The target is chaperone modulatory protein CbpM from an unclassified Bosea, possibly just one domain of it: MMTFDVLIATMPEFQRSEVEDWIASDWVRPSKRSENWMFDDIDVARMRLIRDLRFDLRLDEHALPFVLHLLDQLYDARRGLHRVRKALENDVPEEIRAAMLMALLGSFPDDGQASETSN

The starting design is a 67-residue minibinder: MKEESKQFIYGLIDYAAETLEAQREELEEMKKKTGSPGDKRIIQLFIAAVEKMERSLDTDEAYLDEQ

This is the structural model for those sequences.
């Protein structure tokens, strides 16, 4: 949705070096297009969450990865459950529903696999 | 790590455990309600994934105990 330069220019609460650190630490995962990081509304909301945790709740730097990990698991599990429920409510042939559910399973958080392969 | 931060994380772990348990129970109910054996099998894989997340919380708590 917006480039890194536009983000920093339009949102002065974020410092470039700090955001670069968050990306390097995998706390924020923007998409990349033509060697430029691109930030959507979800990315910005996550960045605001990180600021709220640091400044409003005053969590120290060592606590932040723990909290973000736990919140990610909860959000992903809730999102996955919602999608399964919606798939089961659809009036579609069984073969189509099975394909939808298998696709959702492939995107469902498997923290063990992601943790072991990504780092 | 500051004690206040550890207490916040312990509370979040407890909340996460209760939340994941409720979600697993909802998946179990969906599994019972569907008449499709194919759906039941796939839902079981989602249940296993949630159970893995629940076990991950135990590991997180043990690590936090050492901090």
């Amino acid at each position: 949705m917006m480039t890194f330069d536009v983000l920093i220019a339009t949102m002065p609460e974020f410092q470039r070096s700090e955001v670069e650190d968050w990306i390097a630490s995998d706390w924020v995962r923007p998409s990349k297009r033509s060697e430029n990081w691109m930030f959507d509304d979800i990315d910005v909301a996550r960045m605001r969450l990180i600021r709220d945790l640091r400044f409003d709740l005053r969590l120290d730097e060592h606590a932040l990865p723990f909290v973000l990990h736990l919140l990610d698991q909860l959000y992903d599990a809730r999102r996955g459950l919602h999608r399964v429920r919606k798939a089961l409510e659809n009036d579609v042939p069984e073969e189509i529903r099975a394909a939808m559910l298998m696709a959702l399973l492939g995107s469902f958080p498997d923290d063990g696999q992601a943790s072991e392969t990504s780092n | 790590m500051k004690e206040e931060s550890k207490q916040f994380i312990y509370g979040l772990i407890d909340y996460a455990a209760e939340t994941l348990e409720a979600q697993r129970e909802e998946l179990e109910e969906m599994k019972k309600k569907t008449g499709s054996p194919g759906d039941k099998r796939i839902i079981q894989l989602f249940i296993a994934a949630v159970e893995k997340m629940e076990r991950s919380l135990d590991t997180d708590e043990a690590y936090l105990d050492e901090q």

The site is a mostly helical, largely hydrophobic surface. The binder's first helix follows the target from Leu57 to Leu88, passing Phe66, Leu70 and Leu74, while its second helix reaches over to the target's Arg97 through Phe108. Every structure and outcome here is computed, and none is measured. Each design adds mutations to the best one so far, the incumbent.

## Design 1: small side-chain changes

What does S5T/D39E/V50A do?

Prediction: a large loss. The complex can no longer be modelled reliably. In the incumbent, the binder's Ser5 hydrogen-bonds to the target's Asp60, Asp39 pairs with target Arg97, and Val50 grazes target Phe108. Branching at position 5 could disturb those hydrogen bonds, but no single mutation can be blamed.

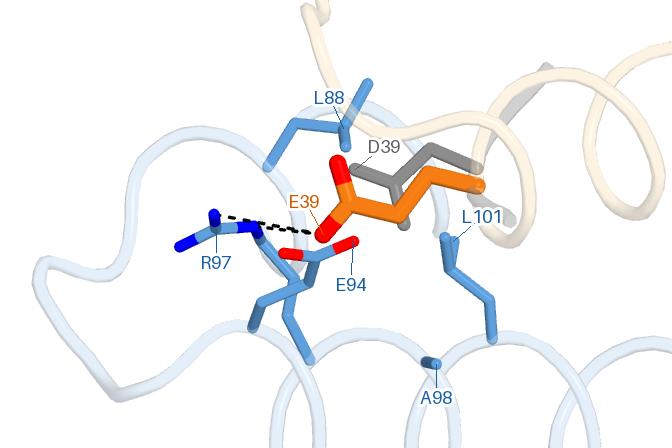
D39E near target Leu88 and Arg97, with the old side chain gray, the new one orange and the target's residues blue. In every panel, a dashed line is a polar contact in that particular model; only those that persist from model to model count as bonds in the text.

## Design 2: methionine and tyrosine

How does L27M/D60Y fare?

Prediction: the loss is large. Met27 keeps leucine's contact with target Leu81. The binder's Asp60 had hydrogen-bonded to target His69, whereas Tyr60 leans on target Phe66. The binder's first two residues also lose contacts, suggesting that the fit shifts.

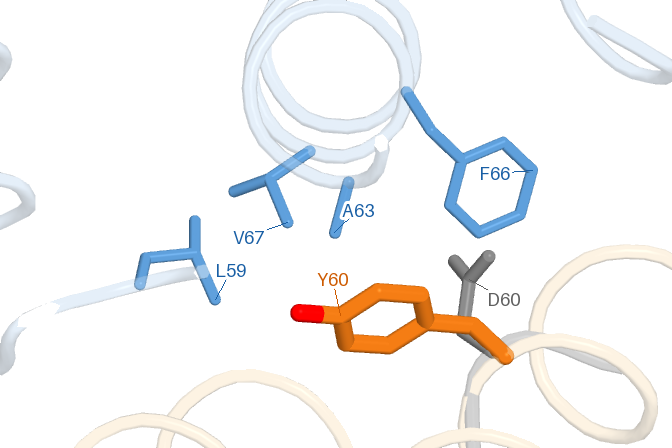
D60Y near target Phe66 and Val67, with the old binder laid onto the new pose.

## Design 3: a charge reversal

What comes of E26R/S56F/Y63D?

Prediction: a loss. The binder's Glu26 formed a salt bridge with target Arg85, and Arg26 puts two positive charges together instead, a plausible cause. Phe56 only brushes target Gln73, and Asp63 stays against target Phe66.

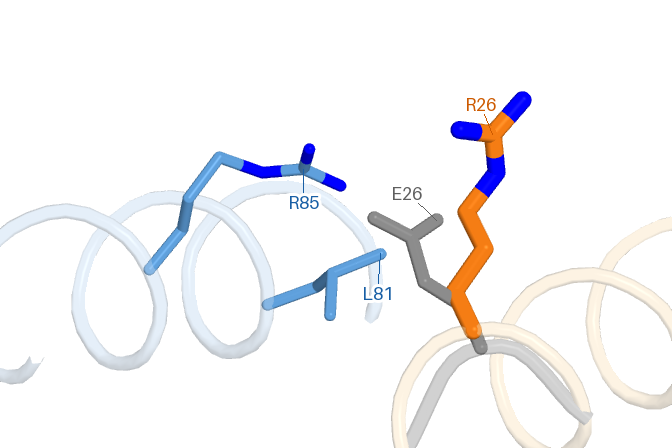
E26R beside target Leu81 and Arg85.

## Design 4: two smaller residues

And E26S/F46L?

Prediction: this pair brings a large loss. Ser26 still touches target Leu81 but has no charge to offer Arg85. Leu46 retains phenylalanine's contacts with target Leu104, Leu105 and Phe108 while losing Val84. Either change could contribute.

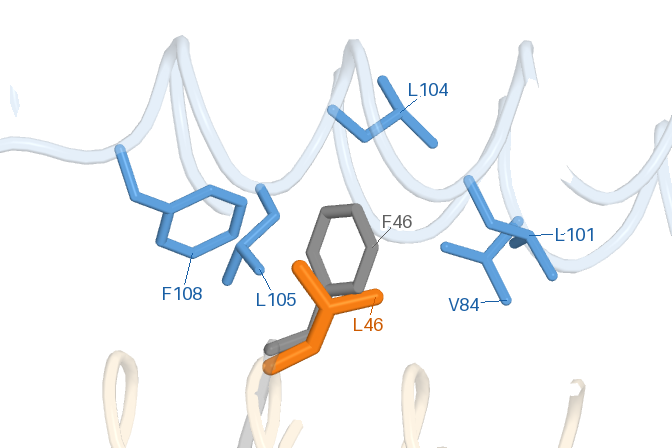
F46L among target Val84, Leu104, Leu105 and Phe108.

## Design 5: changes in polarity

What happens with S5A/A16S/I43K?

Prediction: a large loss, with no dependable binding pose. Ala5 lacks the hydroxyl that serine offered target Asp60. Ser16 and Lys43 bring polar groups to positions that rested against target Leu74 and Leu88. All three look chemically unfavorable.

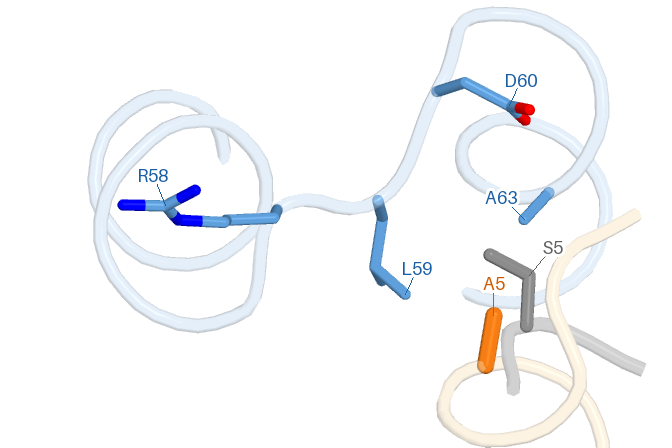
S5A near target Arg58, Leu59 and Asp60.

## Design 6: replacing two aspartates

Where does D39E/D60S land?

Prediction: it comes out as a loss. Glu39 preserves the salt bridge to target Arg97 but exchanges Leu88 for Leu101. Ser60, like Tyr60 earlier, gives up the hydrogen bond to target His69 and touches Phe66.

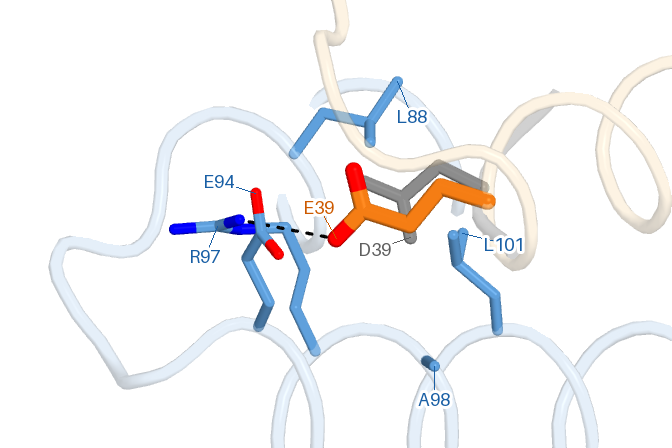
D39E near target Leu88, Arg97 and Leu101.

## Design 7: hydrophobic positions

What is the effect of M1L/L12F/L57G?

Prediction: a large loss. Leu1 lets go of target Phe66. Phe12 meets the same target residues as leucine did, Val67, Leu70 and Leu71, but neighboring Ile13 loses Leu70, perhaps through crowding. The binder's Gly57 drops leucine's light contacts and may loosen its own helix.

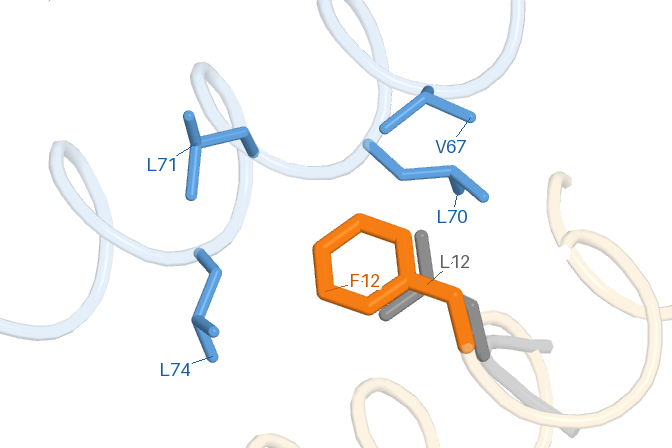
L12F against target Val67, Leu70 and Leu71.

## Design 8: two amides

How about D39N/F46Q?

Prediction: a gain, making this the new incumbent. Asn39 keeps target Leu88 but abandons the salt bridge to Arg97. Gln46 leaves target Leu104, Leu105 and Phe108 and lies against Gly80 and Val84. The binder's Leu27 and Met30 now reach Val84 too. Giving up a salt bridge and aromatic packing sounds costly, but it may let the binder settle better along the target's Val84 helix.

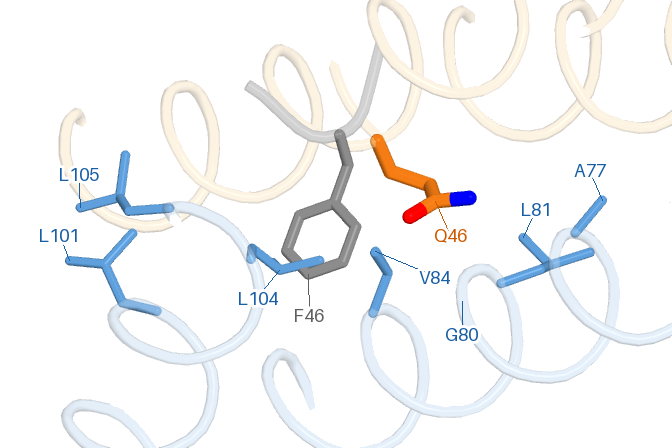
F46Q near target Gly80, Val84, Leu104 and Leu105.

## Design 9: phenylalanine and threonine

What follows from Q46F/D60T?

Prediction: a loss against the new incumbent. Phe46 regains target Leu104, Leu105 and Phe108, so a broader hydrophobic contact is no guarantee of improvement. Thr60 also forfeits the hydrogen bond to target His69, which prevents a clean verdict on phenylalanine.

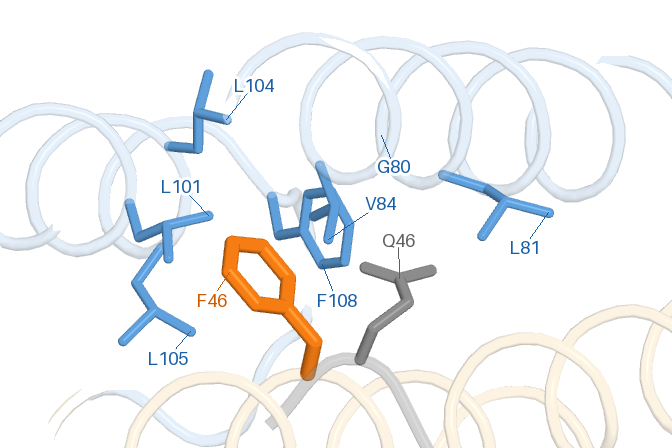
Q46F among target Val84, Leu104, Leu105 and Phe108.

## Design 10: arginine and leucine

How does L20R/N39L compare?

Prediction: the result is a loss. Leu20 only skimmed target Ala77, whereas Arg20 hydrogen-bonds to the target's Gln73 backbone and touches Leu74. Leu39 adds target Ala87, though the binder's Ile43 loses Leu88. These contacts offer no clear explanation.

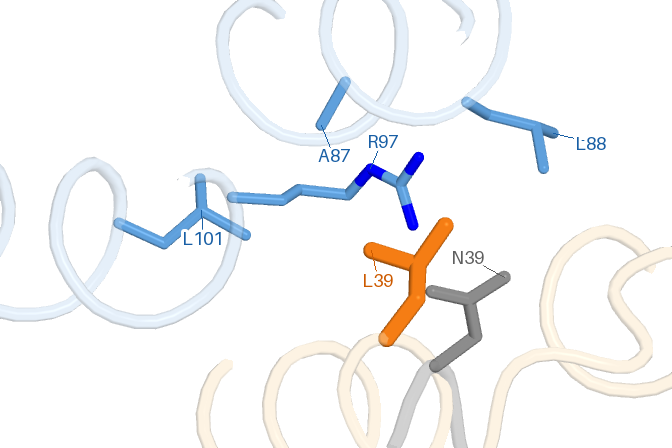
N39L beside target Ala87 and Leu88.

## Design 11: two glutamates and a leucine

What does T19E/I42L/Y63E bring?

Prediction: a gain, and all three mutations carry forward. Glu19 keeps threonine's contact with target Leu74 and adds a salt bridge to Arg78, which the binder's Tyr15 now hydrogen-bonds as well. Position 42 moves from target Arg97 and Leu101 to Val84, while Glu63 stays on Phe66. The binder's Thr34 also gains a hydrogen bond to target Asp91. Pairing with Arg78 is an appealing explanation, though no design isolates it.

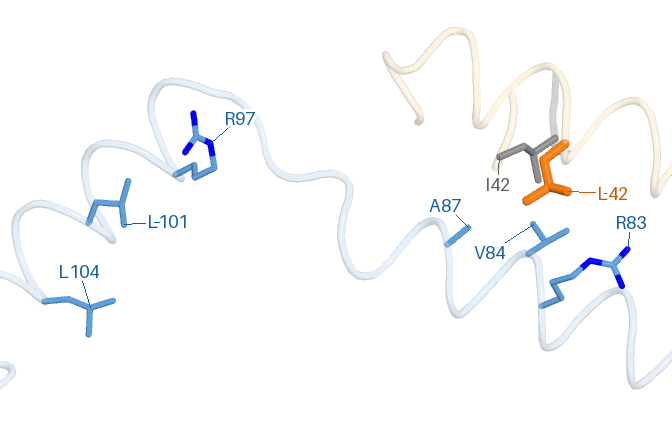
I42L near target Val84, Arg97 and Leu101.

## Design 12: the N-terminus and position 26

What about M1Y/K2Q/E26D?

Prediction: a loss. Tyr1 drops methionine's contact with target Asp60. Gln2 keeps the backbone hydrogen bond to that aspartate but cannot make lysine's salt bridge. The shorter Asp26 still pairs with target Arg85, though it no longer reaches Leu81.

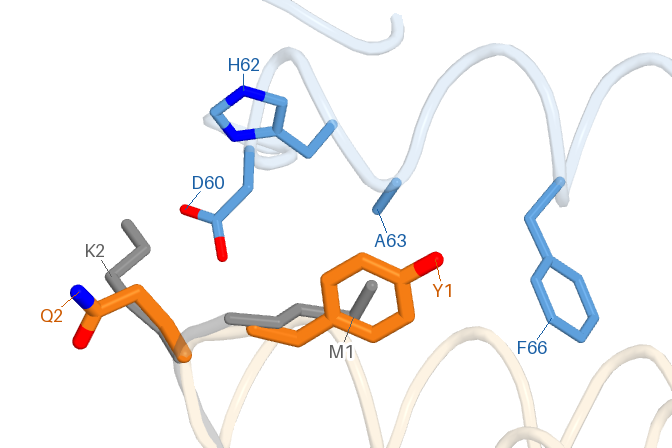
M1Y and K2Q near target Asp60, His62 and Phe66, with the old binder laid onto the new pose.

## Design 13: histidine and aspartate

How does K2H/E26D turn out?

Prediction: essentially no change, so the incumbent stays. His2 also lacks the salt bridge to target Asp60, and Asp26 again holds Arg85 without Leu81. Both sacrifices seem tolerable, which points to Tyr1, or glutamine specifically at position 2, as the trouble in the previous design.

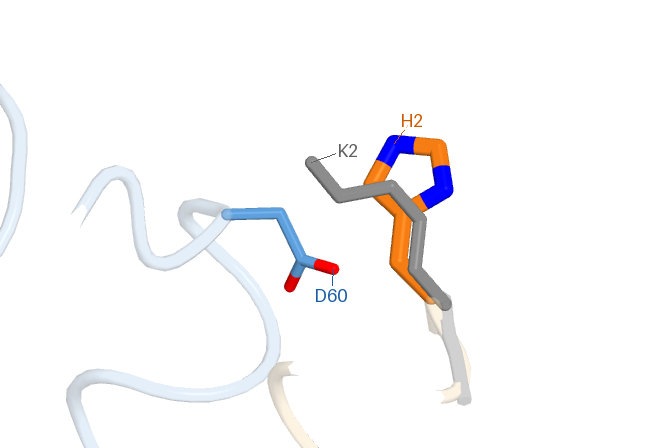
K2H beside target Asp60, with the old binder laid onto the new pose.

## Design 14: neighbors in the first helix

What happens with Y15W/A16P?

Prediction: the loss is large, and the binder's placement becomes uncertain. Both original residues touched target Leu74, and Tyr15 hydrogen-bonded to Arg78. Tryptophan lacks that hydroxyl, while proline removes a backbone hydrogen bond and probably kinks the helix.

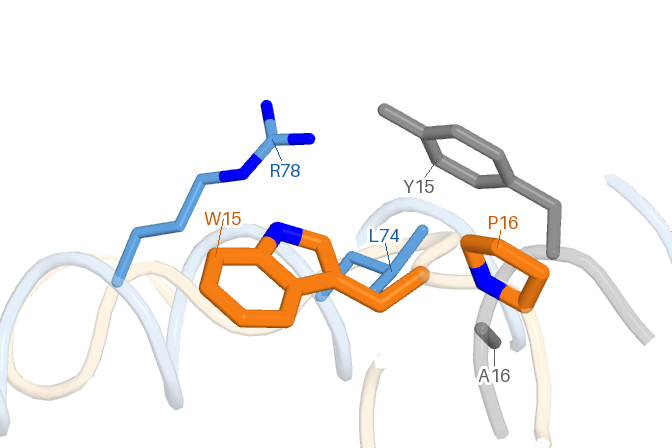
Y15W and A16P near target Leu74 and Arg78, with the variant laid onto the earlier design's pose.

## Design 15: three scattered positions

What does A16T/K33L/E66R do?

Prediction: no appreciable gain or loss, and nothing is kept. Thr16 has a lighter contact with target Leu74 than alanine had, so a small polar residue can be accommodated here. Binder positions 33 and 66 make no lasting target contact before or after.

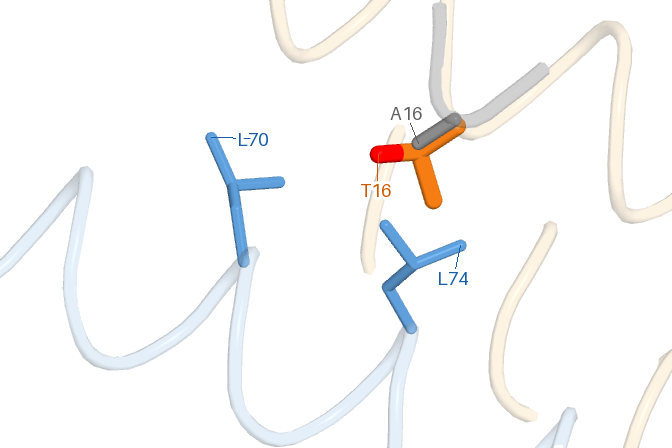
A16T near target Leu70 and Leu74.

## Design 16: along the second helix

And L45A/A49S?

Prediction: about level with the incumbent, which remains. These binder positions touched target Leu105 and Phe108 in the starting design, but neither now engages the target consistently, with or without the mutations. The hydrogen bond from binder Thr34 to target Asp91 disappears at little apparent cost.

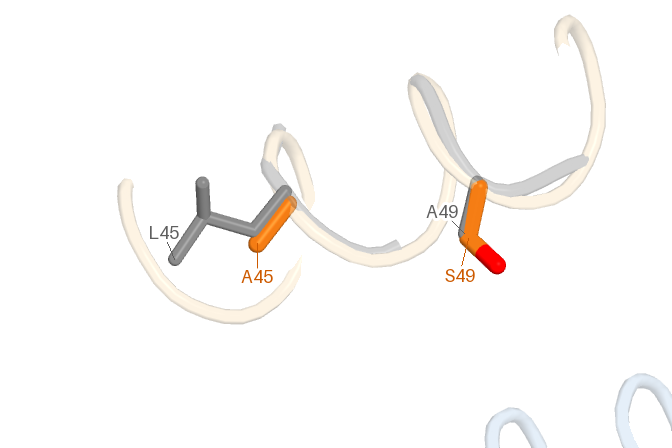
L45A and A49S, with the old binder laid onto the new pose and no target residue close enough to draw.

## What this target wants

The best design is Design 11, which carries T19E/D39N/I42L/F46Q/Y63E. It is a predicted gain over the start, with a confidently modelled interface: MKEESKQFIYGLIDYAAEELEAQREELEEMKKKTGSPGNKRLIQLQIAAVEKMERSLDTDEAELDEQ

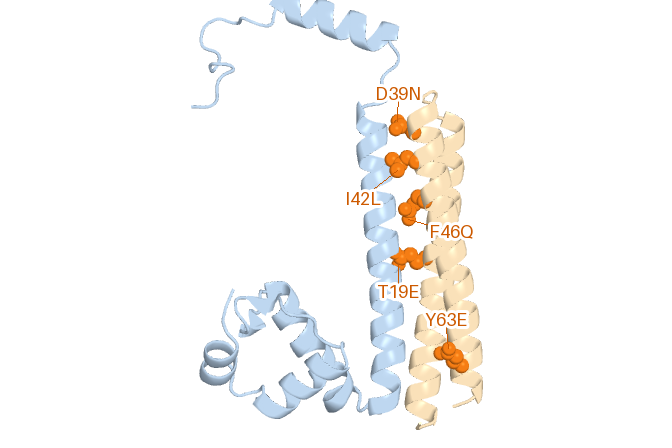
The final complex, with the target pale blue, the binder pale orange and the side chains that differ from the start as orange spheres.

The predictions favor a hydrophobic stripe along the binder's first helix. Met1, Phe8, Ile9, Leu12, Ile13 and a small residue at 16 cover the target from Leu57 to Leu74, and Leu27 and Met30 continue over its Leu81, Val84 and Leu88.

Polar partners line that stripe. The favored binder has Ser5 facing target Asp60, Tyr15 and Glu19 facing Arg78, and an acid at 26 facing Arg85. On its second helix, Asn39, Leu42, Ile43 and Gln46 gather around target Gly80, Val84 and Leu88, without needing the patch from Arg97 to Phe108. Binder positions 33, 45, 49 and 66 appear tolerant.

The predictions argue against proline in the first helix, glycine at 57, larger rings at 1 or 12, replacing Ser5, and removing or reversing the charge at 26. They also favor keeping the binder's Asp60: every design that replaced it lost ground, although its bond to target His69 is absent from the final model. Because mutations always came in groups, these preferences for individual positions remain inferences.